# Designing a minibinder against a bacterial acyl-CoA dehydrogenase/oxidase domain

The surface this binder covers is a mostly helical patch where aromatic and aliphatic side chains lie among charged ones. It belongs to a bacterial acyl-CoA dehydrogenase/oxidase C-terminal domain-containing protein, and the minibinder is 89 residues long. All structures and binding effects here are computed predictions, not measurements.

Target sequence: MEIAAVAKCAEMVGGMQAAFERTVAYAKERRQFGKPIGSFQAVQHHCANMVVDVDGARFLTYQAAWKIAKDLPAAVEASMAKAWTSEAARKVTTLAHQIHGAISFCEENDIHLYYRKAKAGETAFGDGSYHLERLADALGL

Starting binder: SLKKERKKMIKEQKEFAKSMYKFIKKFRKKYGYISKLMKKVLKLIDKLLSFDDSDDEEELDEFEEEYDIFEKGARSFMFEFLVFYLKNN

Predicted structure:
């Protein structure tokens, strides 16, 4: 369970990073009102939020993976990683979809596939609620 | 050697503490989040990072004891972060 959950987290972090990078590239190239949409504060704010989401998921996933590699108890770290990563993947892919706008449904733009993958990853090996309950039990809350 | 393995583990533990410090800074800057537990963990990180490389077994023992205190506090803090993060969609 722990190894599989952390492996899924690593996959989801990779997916979030890819969706984020595609979104930044799109924001630099897509123009509205005579300038790149990445120059508007709303888009910059969304990208800044995505950075924190991805960084938190990566940080927690790395710690859980490191403990597993050292053969240390990792149940708490694995559940924290999966709970954060599941929420982060949903947020990142939702924001990516919003920035891409209507083009996100066109056949040449596959950003919506990242959202579908995030939903599948969210439910695999326990969702966020499942891991929050496990964390409460493990921490005596 | 055993001492060499201990020093390698300590190096990795210091890198984790550095990573946590960097993440706390980003999170605090973004959300304006400050708590007593966050301040405690930051002080523990500062102490861990103040240890020099050493061949002295007593200093290695001292680092390992301080890291255990840090890890317990850090675990509680990461859970506090998680709860905050999930509530602030």
């Amino acid at each position: 369970m722990e190894i599989a959950a952390v492996a899924k987290c690593a996959e989801m972090v990779g997916g979030m990073q890819a969706a984020f990078e595609r979104t930044v590239a799109y924001a630099k190239e897509r123009r509205q009102f005579g300038k790149p949409i990445g120059s508007f504060q709303a888009v910059q704010h969304h990208c800044a939020n995505m950075v924190v989401d991805v960084d938190g998921a990566r940080f927690l996933t790395y710690q859980a993976a490191w403990k597993i590699a050292k053969d240390l108890p990792a149940a708490v770290e694995a559940s924290m990683a999966k709970a954060w990563t599941s929420e982060a993947a949903r947020k990142v892919t939702t924001l990516a979809h919003q920035i891409h706008g209507a083009i996100s449904f066109c056949e040449e733009n596959d950003i919506h596939l990242y959202y579908r993958k995030a939903k599948a990853g969210e439910t695999a090996f326990g969702d966020g609620s499942y891991h929050l309950e496990r964390l409460a039990d493990a921490l005596g809350l | 050697s055993l001492k060499k393995e201990r020093k390698k583990m300590i190096k990795e533990q210091k890198e984790f503490a550095k990573s946590m410090y960097k993440f706390i800074k980003k999170f605090r800057k973004k959300y304006g989040y400050i708590s007593k537990l966050m301040k405690k963990v930051l002080k523990l990180i500062d102490k861990l990072l103040s240890f020099d490389d050493s061949d002295d077994e007593e200093e290695l023992d001292e680092f390992e004891e301080e890291y255990d205190i840090f890890e317990k506090g850090a675990r509680s803090f990461m859970f506090e972060f998680l709860v905050f993060y999930l509530k602030n969609n």

Each design is built on and compared with the baseline, the best binder so far. Substitutions are always in the binder, and the partners they touch are in the target.

## Design 1: M78L

Binder M78, in helix 3, rests against target F59, L60 and M80. Can leucine take its place?

Result: The design ranks lower. Leucine reaches the same residues, so the contacts alone do not explain the drop; flexible methionine may simply fit better.

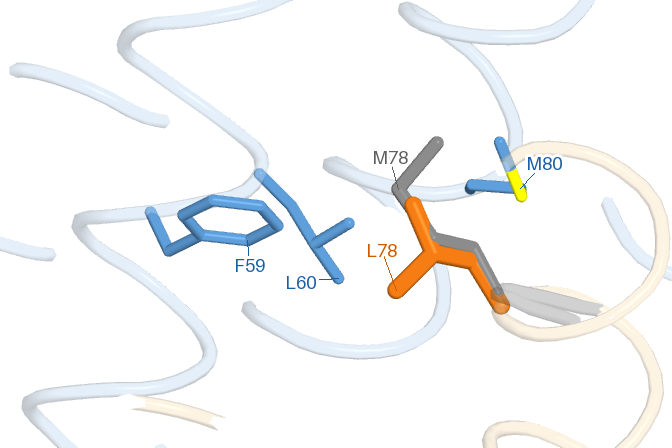
M78L beside target F59, L60 and M80, with the old side chain gray, the new one orange and the target's residues blue. These views use one predicted model apiece and draw its polar contacts as dashes; the text goes by what most predictions agree on, which may be fewer bonds.

## Design 2: L86I

Near the end of helix 3, L86 touches target E87 and L132. What does its isomer do?

Result: L86I is predicted to strengthen binding and enters the baseline. The partners are unchanged and binder L82 loses touch with target M80, leaving no obvious cause for the gain.

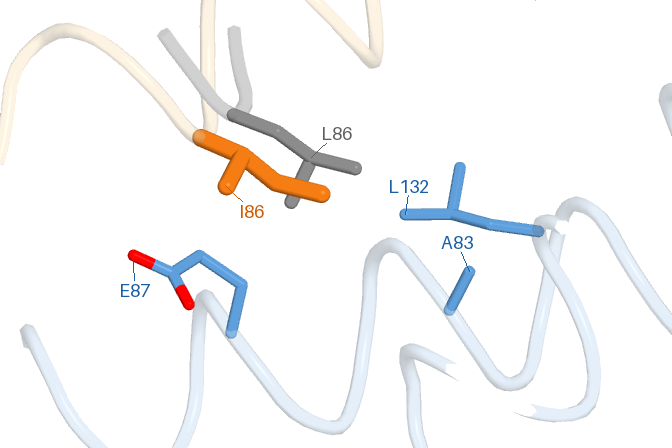
L86I with target A83, E87 and L132.

## Design 3: F79A

F79, in helix 3, lies against target L135, L139 and L141. What happens when its ring is trimmed to a methyl group?

Result: The design ranks far lower, and the binder cannot be placed reliably. Alanine is probably too small to cover these leucines.

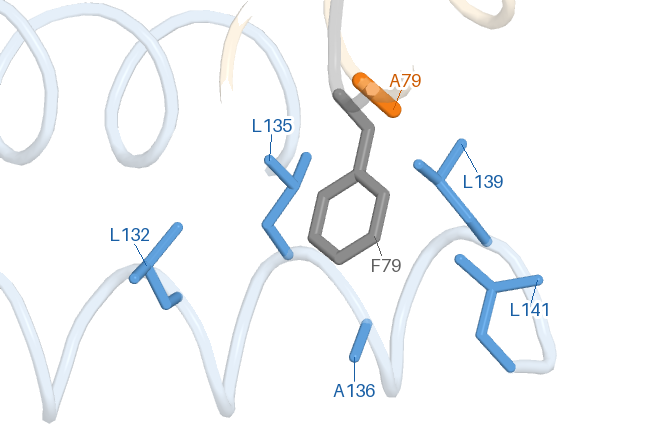
F79A with target L132, L135, A136, L139 and L141.

## Design 4: F79D

How does aspartate fare against the leucines that F79 touches?

Result: A much weaker binder is expected, again with an uncertain pose. Aspartate lacks the ring's bulk, and burying its charge among leucines is likely costly.

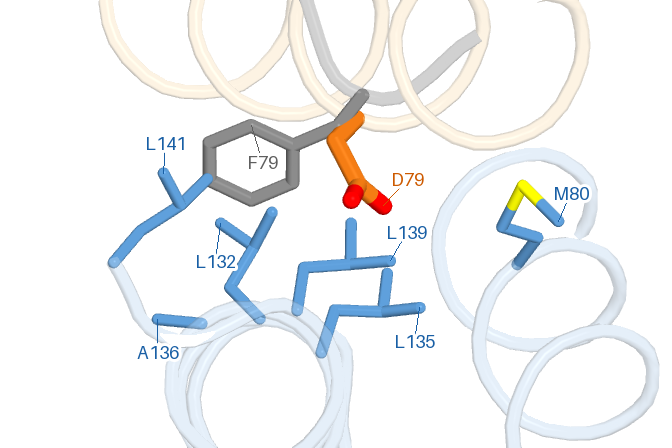
F79D laid onto the earlier pose, with target M80, L132, L135, A136, L139 and L141.

## Design 5: L82Y + Y85F

In helix 3, L82 touches target A83, W84 and L132. Y85 hydrogen-bonds to target D53 and the backbone at its contact with K91, and lies against W84, E87 and A88. What follows from enlarging one and removing the other's hydroxyl?

Result: Predicted binding weakens sharply, and no dependable pose emerges. Crowding at 82, loss of the bond to D53, or both could be responsible.

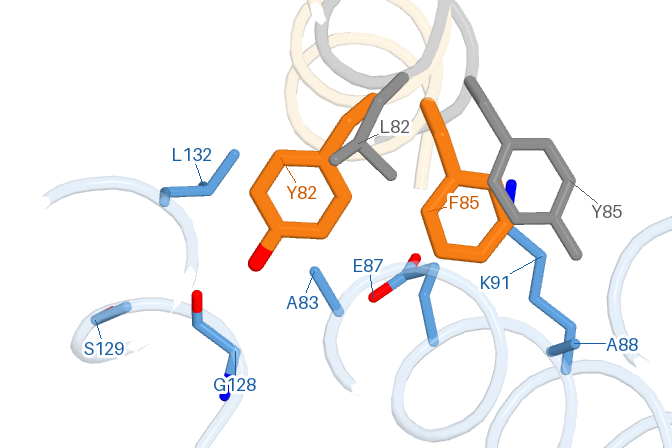
L82Y + Y85F laid onto the earlier pose, with target residues including A83, E87, K91 and L132.

## Design 6: F79D + I86E

F79 meets the target's leucine cluster, and I86 meets target E87 and L132. What if both become acidic?

Result: The pair ranks far lower, with no trustworthy placement. F79D does this alone, so the effect of glutamate near target E87 cannot be read.

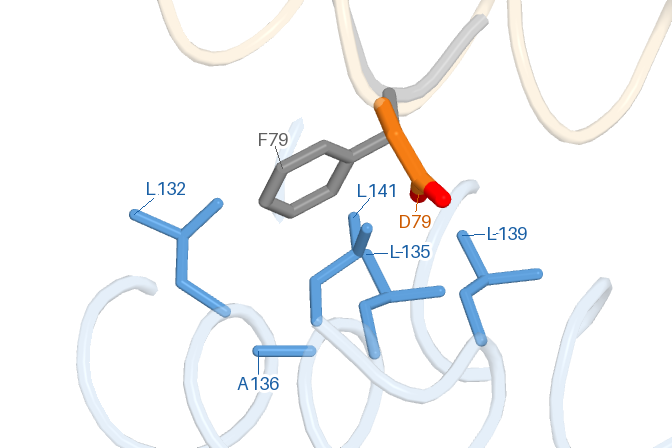
F79D laid onto the earlier pose, with target L132, L135, A136, L139 and L141.

## Design 7: Y31N + Y85L

Y31, in helix 1, has no steady partner, while Y85 spans target D53, W84, E87, A88 and K91. Can smaller residues replace both?

Result: Binding is predicted to be much weaker, and the pose is unresolved. Losing the ring and hydroxyl at 85 is the likelier cause, though it is not isolated.

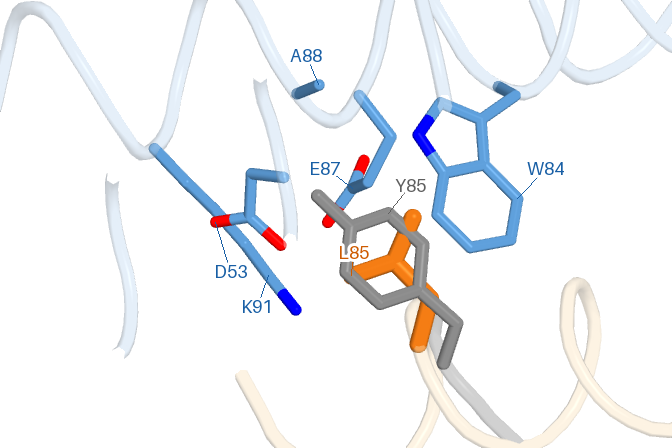
Y85L with target D53, W84, E87, A88 and K91.

## Design 8: E12I + F27Y + R75N

In helix 1, E12 hydrogen-bonds to target W66 and forms a salt bridge with K70, while F27 touches target W84. In helix 3, R75 pairs with target E77, touches V76 and sits near the like-charged K67. How does changing all three play out?

Result: The design falls far down the ranking and has no reliable pose. Removing the charges needed for the salt bridges may contribute, but blame cannot be assigned.

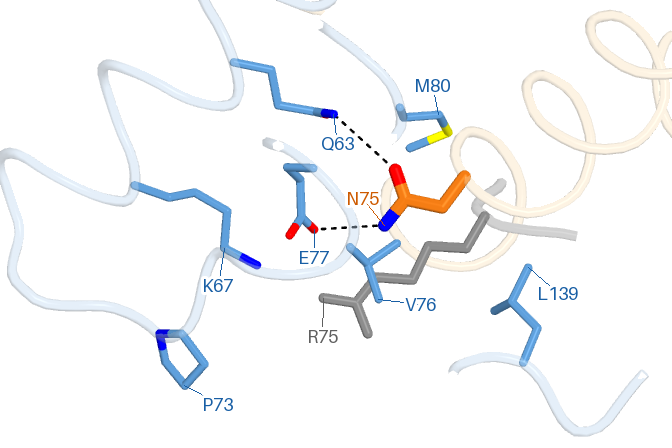
R75N with target residues including K67, V76 and E77.

## Design 9: R75H + F81Y

R75 pairs with target E77, and nearby binder F81 touches target W84. What do histidine and tyrosine make of these sites?

Result: This design ranks lower. H75 touches target V76 and M80 and hydrogen-bonds to E77, but the salt bridge is gone, and Y81 has no steady partner. Either loss could matter.

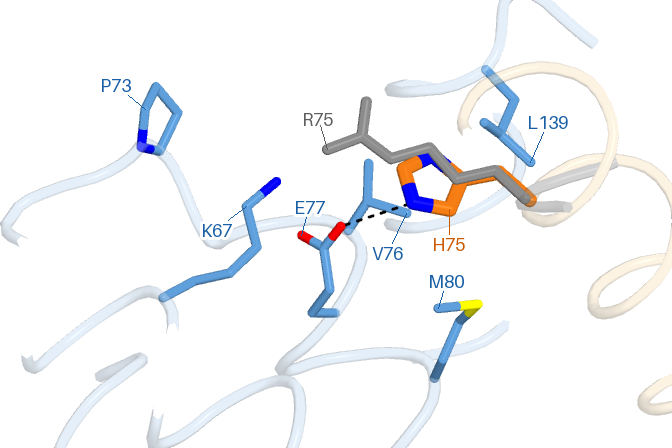
R75H with target residues including V76, E77 and M80.

## Design 10: E12L + L82A

E12 engages target W66 and K70, and L82 meets target A83, W84 and L132. What comes of making the first nonpolar and the second smaller?

Result: The expected binding is far weaker, with the placement in doubt. Lost polar bonds at 12 and a cavity at 82 are both plausible causes.

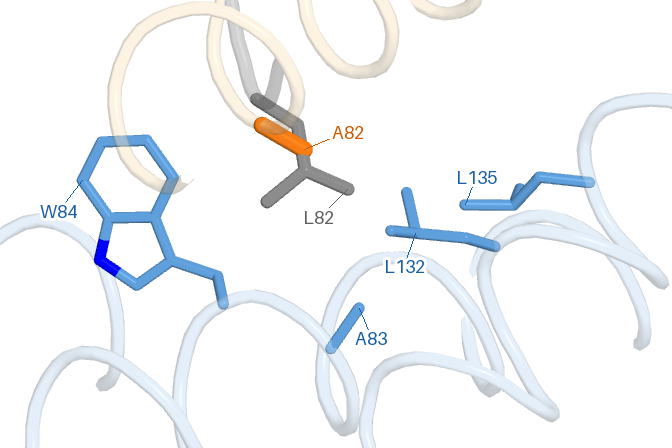
L82A laid onto the earlier pose, with target A83, W84, L132 and L135.

## Design 11: F16Y + Y31R + N88Q

In helix 1, F16 touches target F59 and Q63, and Y31 has no steady partner. N88, in the terminal loop, grazes target K91. How do three more polar or longer side chains fare?

Result: The design ranks higher, and all three substitutions join the baseline. Y16 and Q88 keep the old contacts. R31 hydrogen-bonds to target N49 and forms a salt bridge with D53, despite the like-charged K91 nearby. These bonds may explain the gain, although Y31R is not tested alone.

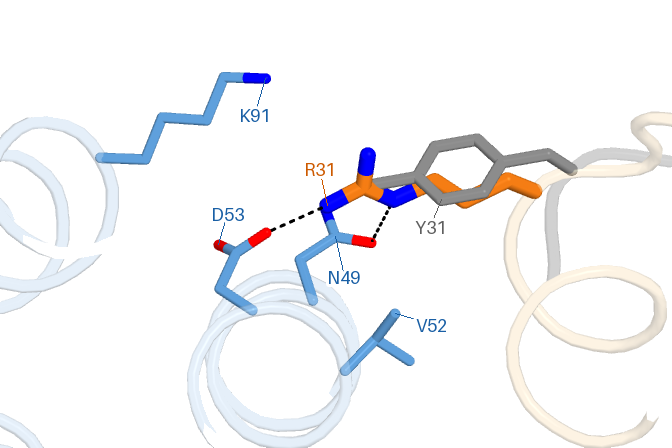
Y31R with target N49, V52, D53 and K91.

## Design 12: F27Y + Y85N

F27 now touches target V52 and W84, and Y85 still stretches from target D53 to K91. What happens with more polar residues at both?

Result: The pair is predicted to weaken binding greatly. Y27 keeps only V52 and N85 only W84, so the binder appears to lose much of its hold on this area.

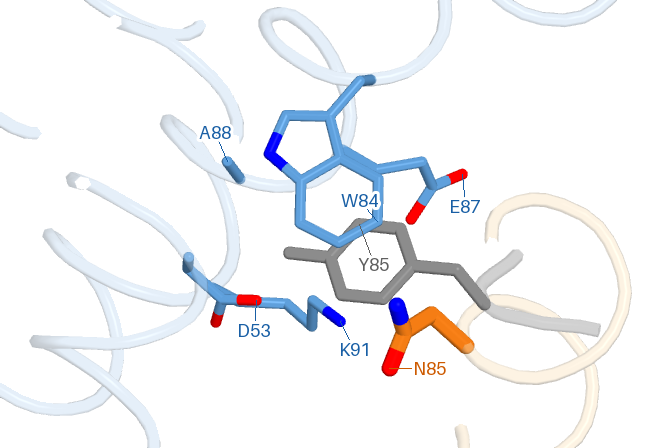
Y85N with target D53, W84, E87, A88 and K91.

## Design 13: G73A + S76L

Neither G73 nor S76, both in helix 3, steadily touches the target. Does adding nonpolar bulk matter?

Result: This is expected to be a stronger binder and becomes the baseline. L76 reaches target L139, possibly extending the hydrophobic contact around binder F79. A73 has no partner but may steady the helix; their shares are unknown.

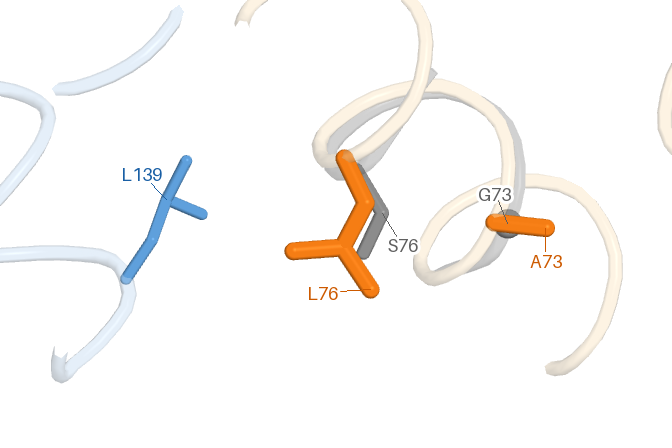
G73A + S76L with target L139.

## Design 14: Y85N

Y85 bonds to target D53 and lies along W84, E87, A88 and K91. What does asparagine do here with F27 left intact?

Result: It ranks far lower. N85 retains W84 and the backbone hydrogen bond with K91 but loses the rest, apparently being too short. Y85N alone is thus enough for a large drop.

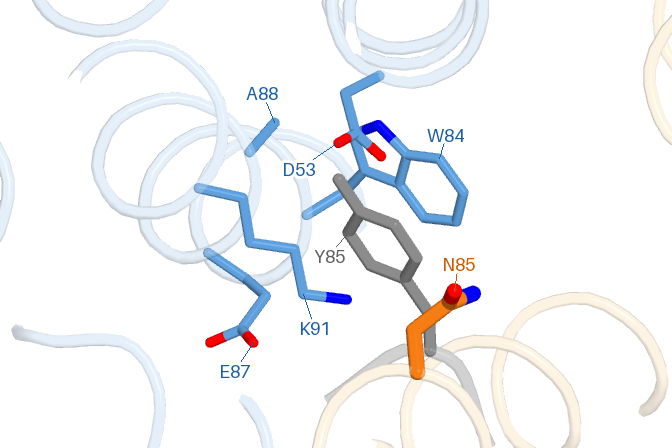
Y85N with target D53, W84, E87, A88 and K91.

## Design 15: Y85H

Can histidine, also a polar ring, stand in for Y85 between target D53, W84 and K91?

Result: Predicted binding is much weaker. H85 keeps the hydrogen bonds and touches W84 and E87, but loses its packing against D53, A88 and K91. Hydrogen bonding seems insufficient without tyrosine's larger surface.

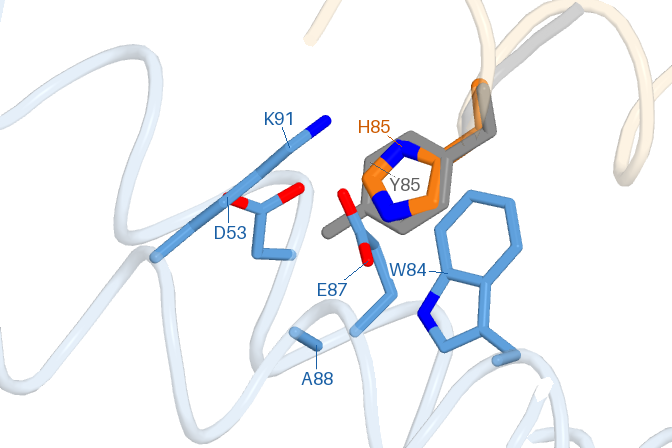
Y85H with target D53, W84, E87, A88 and K91.

## Design 16: R75W

R75 lies against target V76 and between the charges of K67 and E77. How does a large aromatic side chain suit this spot?

Result: The ranking drops steeply, and the binder finds no convincing position. Like asparagine and histidine, tryptophan cannot supply arginine's salt bridge to E77, and its bulk may add strain.

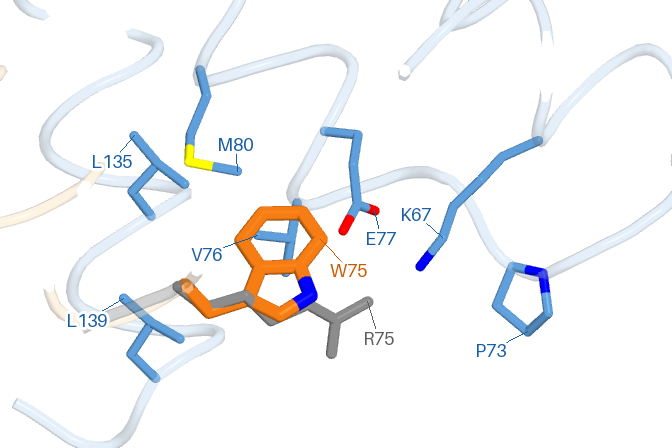
R75W laid onto the earlier pose, with target residues including K67, V76 and E77.

## Design 17: K30L

K30, in helix 1, touches the nonpolar target residues A48 and V52. Is leucine a match for them?

Result: A far weaker binder is expected. L30 has no steady partner, binder R31 loses its salt bridge to target D53, and binder L76 loses target L139. Lysine's reach may help hold the alignment.

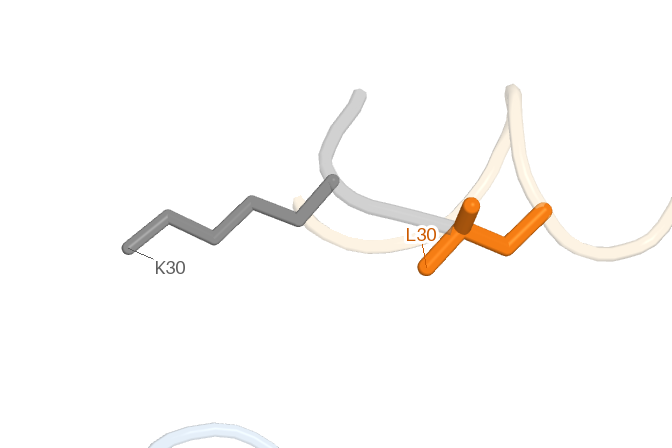
K30L with the old binder laid onto the new pose and no target residue close enough to draw.

## Design 18: S19D + F79R + L82W

S19, in helix 1, touches target F59. F79 now covers target L132, L135, A136, L139 and L141, while L82 meets A83, W84 and L132. What do two charges and a larger ring bring?

Result: The design ranks far lower, without a credible pose. Charges facing nonpolar surfaces and crowding at 82 are all suspects.

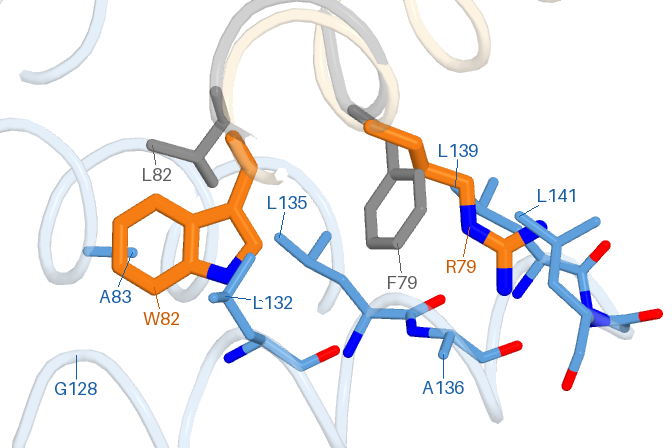
F79R + L82W laid onto the earlier pose, with target residues including A83, L132, L135 and L139.

## Design 19: I34E

I34 sits in a binder loop with no steady target contact. What does glutamate change?

Result: I34E is predicted to strengthen binding and is kept. E34 has no partner either, while binder V83 takes over target L132 from I86. The contacts offer no clear explanation.

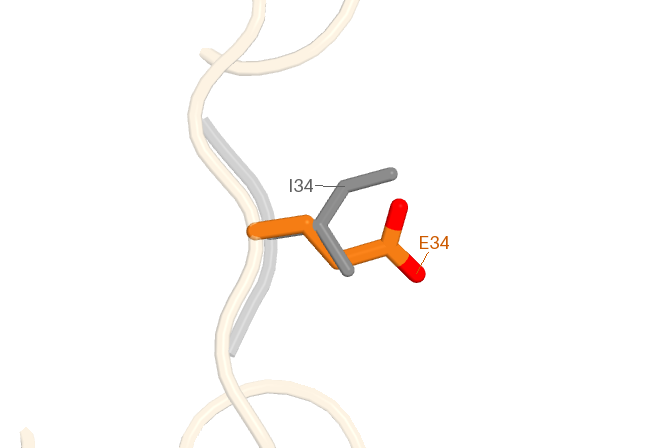
I34E, with no target residue close enough to draw.

## The final design

Design 19 is the best overall, carrying F16Y + Y31R + I34E + G73A + S76L + L86I + N88Q. It ranks far higher than the start, and its interface is predicted with confidence.

Final binder: SLKKERKKMIKEQKEYAKSMYKFIKKFRKKRGYESKLMKKVLKLIDKLLSFDDSDDEEELDEFEEEYDIFEKAARLFMFEFLVFYIKQN

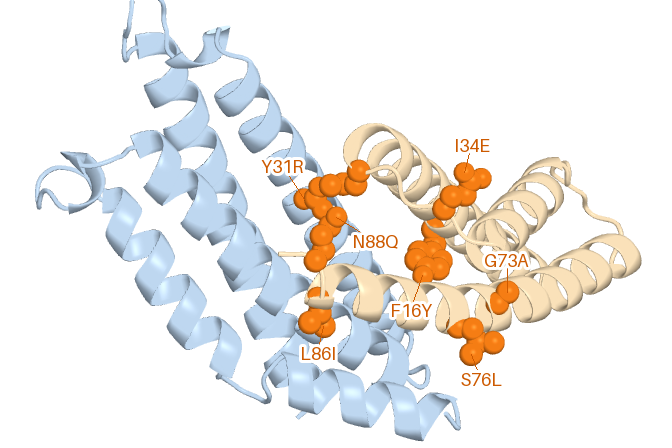
The final complex, with the target pale blue, the binder pale orange and side chains that differ from the start as orange spheres.

## What this target wants

The predictions favor an interface carried by binder helices 1 and 3. The clearest preferences are F79, a large hydrophobic ring on the target's leucine cluster, and Y85, which bonds to target D53 while covering W84 through K91. They also favor flexible M78 near target L60 and M80, R75 paired with target E77, long K30 against target A48 and V52, and isoleucine over leucine at 86.

Evidence from combined substitutions is less direct. It supports R31 toward target N49 and D53, L76 beside target L139, and keeping E12, F81 and medium-sized L82. Binder Y16, M20 and F23 cover target F59 in the final model, although the last two are untested.

The predictions argue against small or charged residues at 79, smaller side chains at 85, and giving up arginine at 75. Even swaps that look mild, such as M78L and Y85H, rank lower, so each side chain's reach and shape deserve as much attention as its chemical class.